# Mutating a nanobody against an archaeal CoA-binding protein

Let's begin with a methionine. It sits on a helix of our target, a CoA-binding protein from Archaea, and it stands out as an oily side chain in a site crowded with arginines and lysines.

Here is the target, which may be one domain of the protein: MMSIEDILLNTKKIAVIGASKDRTKPSRSVMRYLMRHGYICYPVNPTADYIGGIKAYKSILDIPDEIDVADVFLPSEKVMDVIDDIVKKGVKVLWLQEGIINEKAAEIARAHGIEVVMDKCMMKEHVKLRKEGKIESRPVLQDIPDDF

And here is our starting nanobody: QVQLQESGGGLVQAGGSLRLSCAASGGDFSNLDMAWFRQAPGKAREFAAGIYDDGDQTDYEDSVKGRFTISRDNAKNTMYLQMNSLKPEDTAVYYCAAVDIFYGSNLKFEKGYPYWGKGTQVTVSS

Structure prediction before any mutation:
């Protein structure tokens, strides 16, 4: 079982499931933060070709790279709509953001060897550990549009 | 509530230097992304320089790159703008702005900042 520190130190490619077209939504704040701290974010939104100028994918399965973390911003009851695709993609971690809890999806993920974090914000956990001196910012690896 | 107070403005001849300070109170300074915006007479307010909470990442408007340096001292709850090689077109009211990192946006995005100082006048004579 990986700690949150281990997850943040050993992951890079993040699928942001439920990435919003609205730059004021939490998924956008988290994406800006993660990209600025050396993660590569892949927005997933079935209704958009681009999110904030970054190519978006209709499904995690459409992403042509390996994905370390499925970072989910869907309502708790909708997580089951994507869990099979997440398992099929073969991510290392299923991360359900703040206020998002789905024990059935977590059980399915764990049965396939996927680490699960629920009801926590990746950005807030990263800030906490950085200020504790336990992780450091990594070089930016992805172009971040000015108005993202 | 975060409160911001600028200082260090004034009159300077072209080619000269000024250092602006922005003192913050009423919050946790270490959790703030911060920026300087400026407003020249008759013009819209525009981004000049920004700095993230850790101080390692900064951004500058193109016309000030290489002349202005933004910095912060978290022990003193103060952000600075060192302005060198000043030009008459740098004449403006300079505003300090801040946002909690959990609600932060791109440093250049003016509408992303809920906290503002009252401004300090910088006048560069030719």
């Amino acid at each position: 079982m990986m700690s949150i520190e281990d997850i943040l130190l050993n992951t890079k490619k993040i699928a942001v499931i439920g990435a919003s077209k609205d730059r004021t939504k939490p998924s956008r704040s988290v994406m800006r933060y993660l990209m600025r701290h050396g993660y590569i974010c892949y927005p997933v939104n079935p209704t958009a070709d681009y999110i904030g100028g970054i190519k978006a994918y209709k499904s995690i399965l459409d992403i042509p790279d390996e994905i370390d973390v499925a970072d989910v911003f869907l309502p708790s009851e909708k997580v089951m709509d994507v869990i099979d695709d997440i398992v099929k993609k073969g991510v290392k971690v299923l991360w359900l953001q703040e206020g998002i809890i789905n024990e059935k999806a977590a059980e399915i993920a764990r049965a396939h060897g996927i680490e699960v974090v629920m009801d926590k914000c990746m950005m807030k956990e990263h800030v906490k550990l950085r200020k504790e001196g336990k992780i450091e910012s990594r070089p930016v690896l992805q172009d971040i549009p000015d108005d993202f | 509530q975060v409160q911001l107070q600028e200082s260090g403005g004034g009159l300077v001849q072209a080619g000269g230097s000024l250092r602006l300070s922005c003192a913050a109170s009423g919050g946790d300074f270490s959790n703030l992304d911060m920026a300087w915006f400026r407003q020249a007479p008759g013009k819209a307010r525009e981004f000049a320089a920004g700095i993230y909470d850790d101080g390692d990442q900064t951004d500058y408007e193109d016309s000030v790159k290489g002349r202005f340096t933004i910095s912060r001292d978290n022990a003193k709850n103060t952000m600075y703008l060192q302005m060198n090689s000043l030009k008459p077109e740098d004449t403006a009211v300079y505003y300090c702005a801040a946002v909690d990192i959990f609600y932060g946006s791109n440093l250049k995005f003016e509408k992303g900042y809920p906290y503002w100082g009252k401004g300090t006048q910088v006048t560069v004579s030719s």

Numbering runs sequentially along each chain, with no antibody scheme. Every structure and every effect on binding here is a computational judgment, and none is measured.

Our methionine is M123. The binder's CDR3 loop rests F102 against it and against the target's K124 and V127, with I101 alongside. Further along, CDR3 reaches the target's R32, R23 and D146. From CDR2, Y52 and Q57 meet the target's R36, while D53 pairs with its R130 and K131. From CDR1, S30 and N31 hydrogen bond to that same lysine. Each design mutates the best binder so far, which we call the template.

Design 1. We make one change to the binder, D53S, and the predicted outcome is a decline in binding. The aspartate forms salt bridges with the target's R130 and K131, whereas serine finds no steady partner. Contacts appear elsewhere, including a salt bridge from the binder's D54 to the target's R36, but they apparently cannot replace the lost pairing.

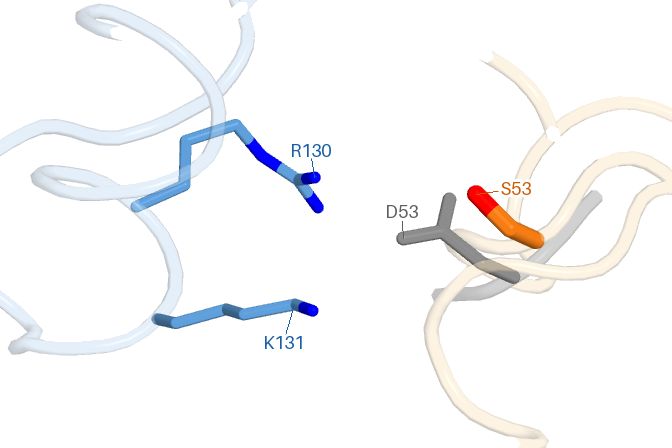
D53S beside the target's R130 and K131, with the old side chain gray, the new one orange and target residues blue. In every panel, a dashed line is a polar contact in that particular model; the text goes by what most predictions agree on, which may be fewer bonds.

Design 2. For N31Q/F102V, predicted affinity is severely compromised. In the template, N31 hydrogen bonds to the target's K131, and F102 covers the patch around M123. The mutant cannot be placed on the target with confidence. Shrinking the ring is a plausible cause, but we cannot separate the two mutations.

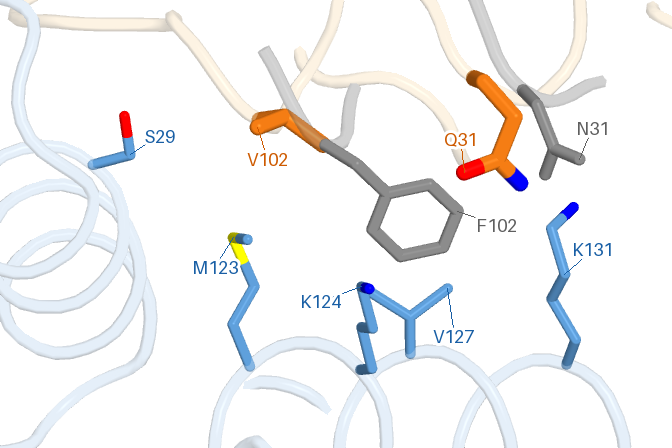
N31Q/F102V with the target's S29, M123, K124, V127 and K131.

Design 3. We alter the binder by D54E, and its modelled grip stays about as it was. This CDR2 aspartate only grazes the target's H37, R130 and S137, while the longer glutamate reaches K131 to form a salt bridge. An exposed charge pair may gain little over contact with water. We keep the starting template.

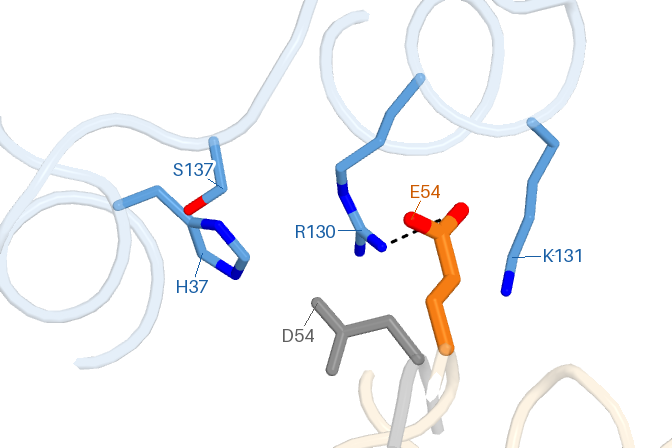
D54E with the target's H37, R130, K131 and S137.

Design 4. The change is G104L, in CDR3, and computed binding declines. Glycine's backbone hydrogen bonds to the target's R32, which leucine merely brushes. Next door, the binder's S105 loses its bond to the target's R23. The loop may need a shape that is easiest to adopt without a side chain here.

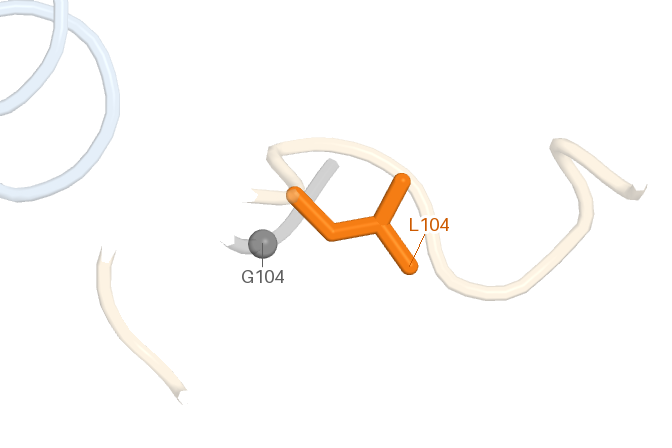
G104L, with the old binder laid onto the new pose and no target residue near enough to draw.

Design 5. With Y52L, expected affinity is reduced. The tyrosine lies against R36 on a target helix, but leucine makes only glancing contact with R36 and H37. The bond from the binder's S105 to R23 goes too. An aromatic ring offers a broad face to arginine's flat, charged end, which probably explains the preference.

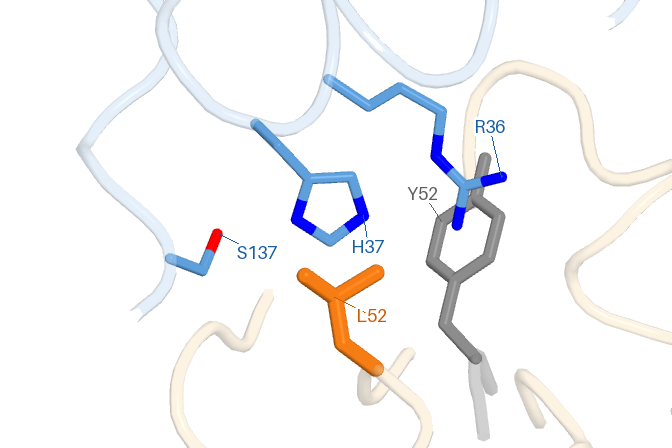
Y52L with the target's R36, H37 and S137.

Design 6. We alter CDR3 by I101K/F102T, and the predicted grip loosens greatly. The original pair lays hydrophobic surface against the target's M123, K124 and V127, and the mutant has no reliable pose. It gives up that surface and brings positive charge toward a positive helix, and either could be responsible.

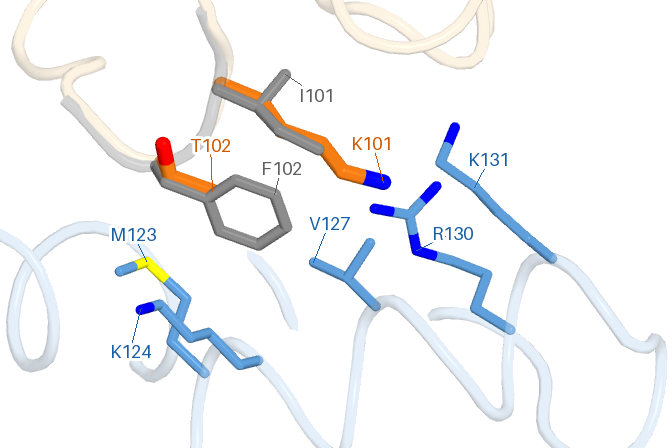
I101K/F102T laid onto the template's pose, with the target's M123, K124, V127, R130 and K131.

Design 7. Our mutation is G104Q, and the predicted result is weaker binding. The backbone bond to the target's R32 disappears, and glutamine hardly engages R32 or R36. The binder's S105 and F109 let go of R23, and its F102 leaves K124, despite some new contacts elsewhere. Polar and oily replacements both fall short, which suggests that glycine's small size or flexibility matters.

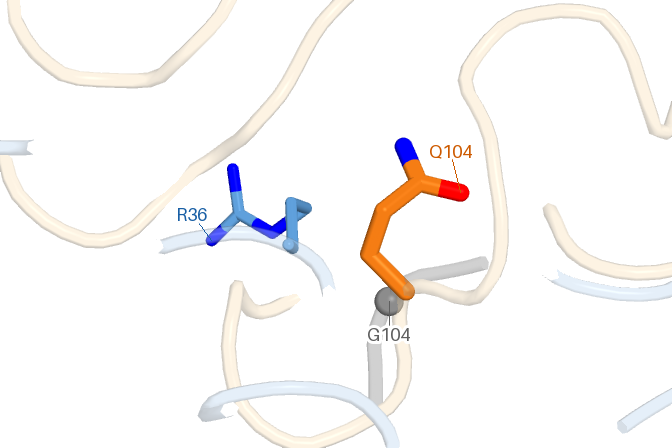
G104Q near the target's R36, with the old binder laid onto the new pose.

Design 8. For S105L, predicted affinity is improved. Serine's hydrogen bond to R23, in a target loop, gives way to leucine packing against that residue, plausibly because arginine also has a hydrocarbon stem. Elsewhere, the binder's K108 gains a salt bridge to D146, its I101 reaches M123, and its S30 adds a hydrogen bond to K131. This becomes the template.

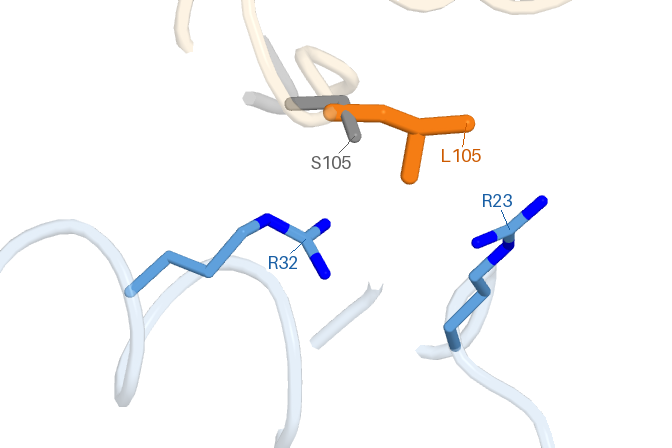
S105L with the target's R23 and R32.

Design 9. We alter the binder by I101F/Y103F, and its modelled grip is greatly loosened. In the template, I101 sits against the target's M123 and V127, while Y103 only skims its S29. No dependable pose emerges for the mutant. A ring may be too bulky at 101, though the missing tyrosine hydroxyl could also matter.

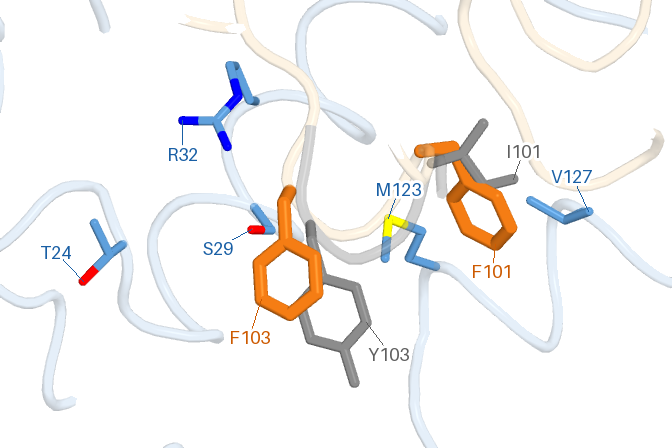
I101F/Y103F with the target's T24, S29, R32, M123 and V127.

Design 10. The change is S30G, in CDR1, and computed binding is essentially unchanged. Serine bonds to the target's K131 through both backbone and side chain. Glycine keeps the backbone bond, so the hydroxyl looks dispensable. The template retains serine.

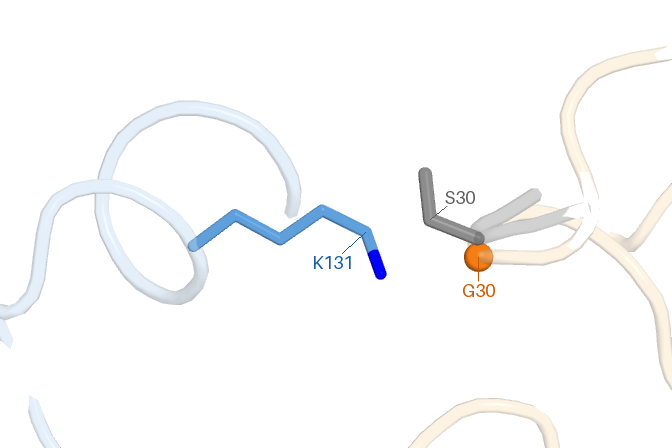
S30G with the target's K131.

Design 11. With N106G, expected affinity rises. Asparagine rests on the target's D146 and bonds to its backbone, while glycine scarcely meets R23 and R32. The neighboring L105 now packs against the target's T24 instead of R23, and holds R23 through a backbone hydrogen bond. Perhaps a freer CDR3 settles well enough to outweigh the losses, which include CDR1 side-chain bonds to K131. We carry N106G forward.

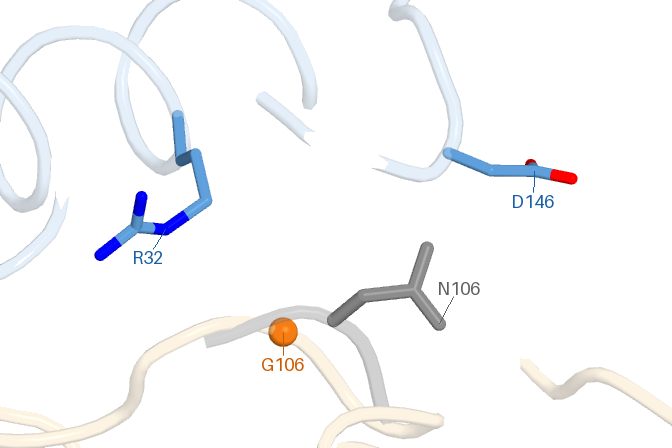
N106G with the target's R32 and D146.

Design 12. We alter the binder by L105I, and the predicted grip holds about steady. Isoleucine preserves the backbone bond to the target's R23 and the contact with T24, and adds packing against R23. The binder's K108, meanwhile, loses its salt bridge to D146. These shifts may cancel, and the template stays.

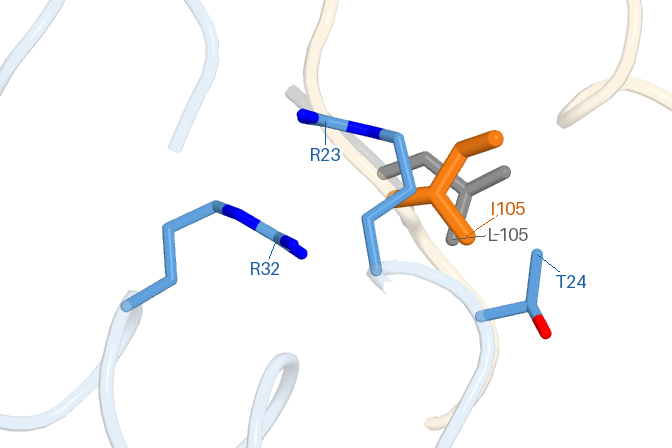
L105I with the target's R23, T24 and R32.

Design 13. The mutation is F102I, and modelled binding shows no real change. Isoleucine still lies against the target's M123 and K124, though it misses V127, and the binder's I101 slips off M123. So a sizeable hydrophobic side chain seems sufficient here, even without a ring. We keep phenylalanine.

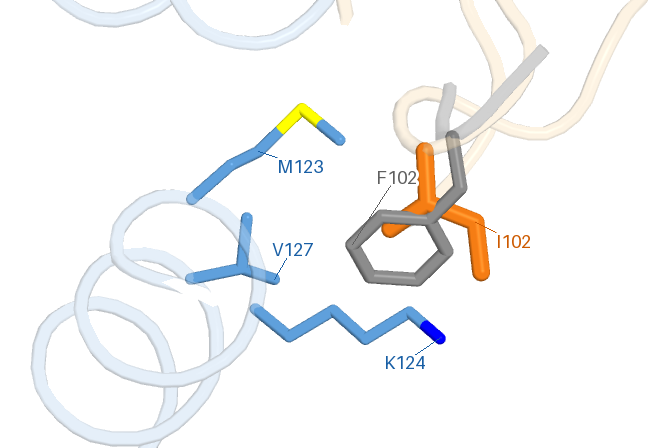
F102I with the target's M123, K124 and V127.

Design 14. For Y52Q/I101A, predicted affinity falls steeply. The mutations remove the ring that meets the target's R36 and trim the side chain that meets M123 and V127. The resulting pose is too uncertain to read. Weakening separate patches together may be the cause, but we cannot apportion the loss.

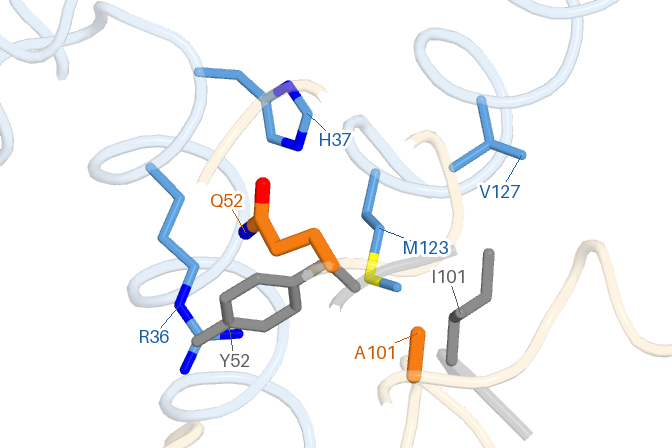
Y52Q/I101A with the target's R36, H37, M123 and V127.

Design 15. We alter CDR2 by D53L, and the computed grip becomes far looser. The salt bridges to the target's R130 and K131 vanish, leaving leucine at the fringe of R130, although the binder's N31 regains its bond to K131. Together with the serine result, this points to a need for negative charge at 53.

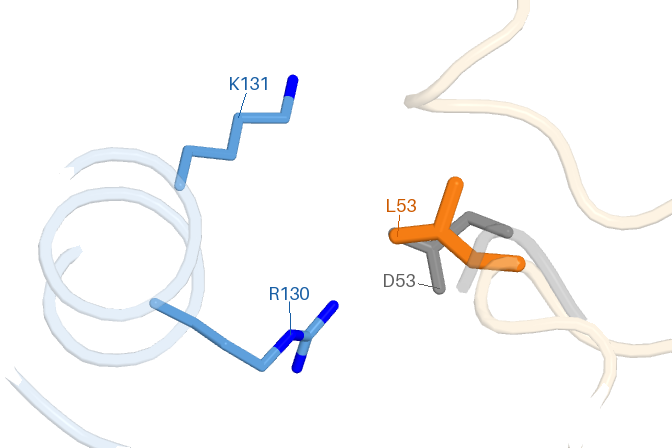
D53L with the target's R130 and K131.

Design 16. The change is Y52V, and the predicted outcome is a large decline. Valine hardly reaches the target's R36, where tyrosine packs, and the binder's I101 loses touch with M123. As with leucine, hydrophobic character alone seems a poor substitute for the ring's reach and flat face.

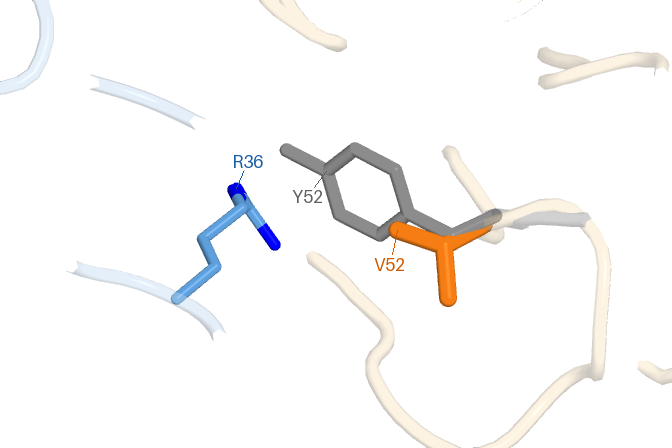
Y52V with the target's R36.

Design 17. With I101E, expected affinity is compromised. Glutamate keeps isoleucine's contact with the target's V127, loses M123, and forms salt bridges with R130 and K131. Why is that a poor trade? Possibly it is costly to strip water from a charge beside a hydrophobic patch, especially when the binder's D53 already serves those partners.

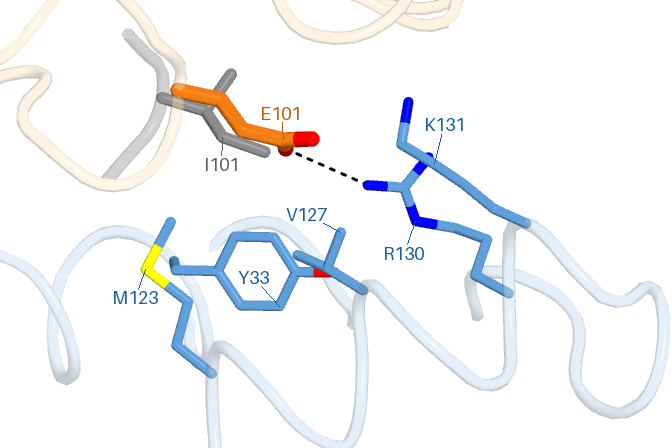
I101E with the target's Y33, M123, V127, R130 and K131.

Design 18. We alter the binder by Q57H/L105A, and its predicted grip tightens. Histidine, like glutamine, lies against the target's R36 and bonds to its backbone. Alanine keeps the backbone bond to the target's R23 and nestles against R23 as well as T24. The binder's S30 and N31 recover their side-chain bonds to K131, while its D53 now pairs only with R130. Neither mutation is tested alone, so we credit the pair and carry both forward.

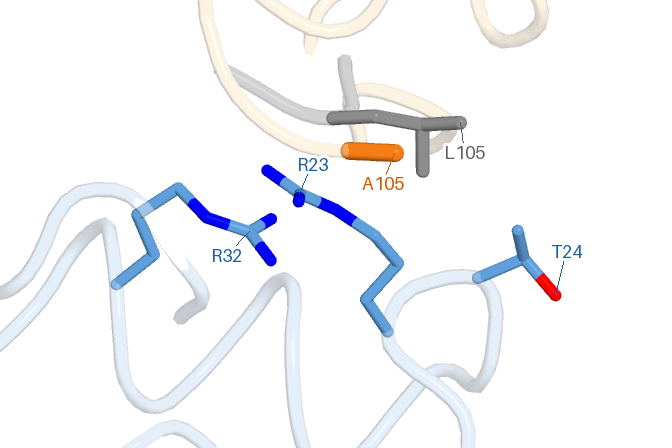
L105A with the target's R23, T24 and R32.

That last design is our best overall. It differs from the start by Q57H/S105A/N106G, has a confidently modelled interface, and is predicted to bind far better.

Here is its sequence: QVQLQESGGGLVQAGGSLRLSCAASGGDFSNLDMAWFRQAPGKAREFAAGIYDDGDHTDYEDSVKGRFTISRDNAKNTMYLQMNSLKPEDTAVYYCAAVDIFYGAGLKFEKGYPYWGKGTQVTVSS

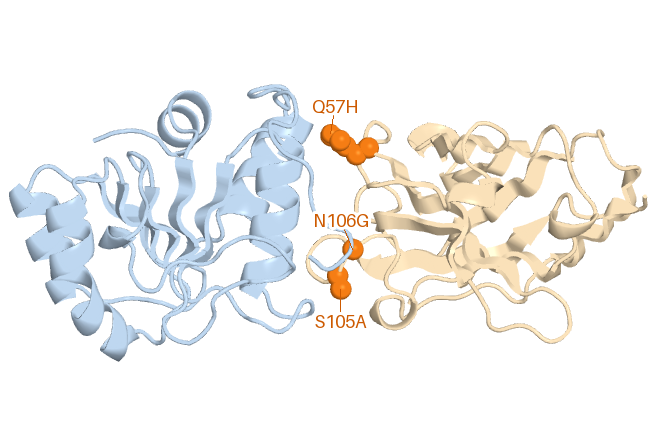
The final complex, with the target pale blue, the binder pale orange and side chains that differ from the start as orange spheres.

So what does this target want? In CDR2, the predictions favor tyrosine at 52 against the target's R36, supported by histidine or glutamine at 57, and aspartate at 53 facing its R130. In CDR3, they favor hydrophobic side chains over the target's M123 and V127: isoleucine at 101, and phenylalanine or isoleucine at 102. Near the target's R23, T24 and R32, they prefer glycines at 104 and 106 around a nonpolar residue at 105, an arrangement that lets the backbone do the hydrogen bonding.

The same predictions advise against replacing the ring at 52 with a branched aliphatic side chain, removing the charge at 53, putting a charge at 101, or adding bulk at 104. And although this site is rich in positive residues, an extra salt bridge does not by itself bring stronger predicted binding.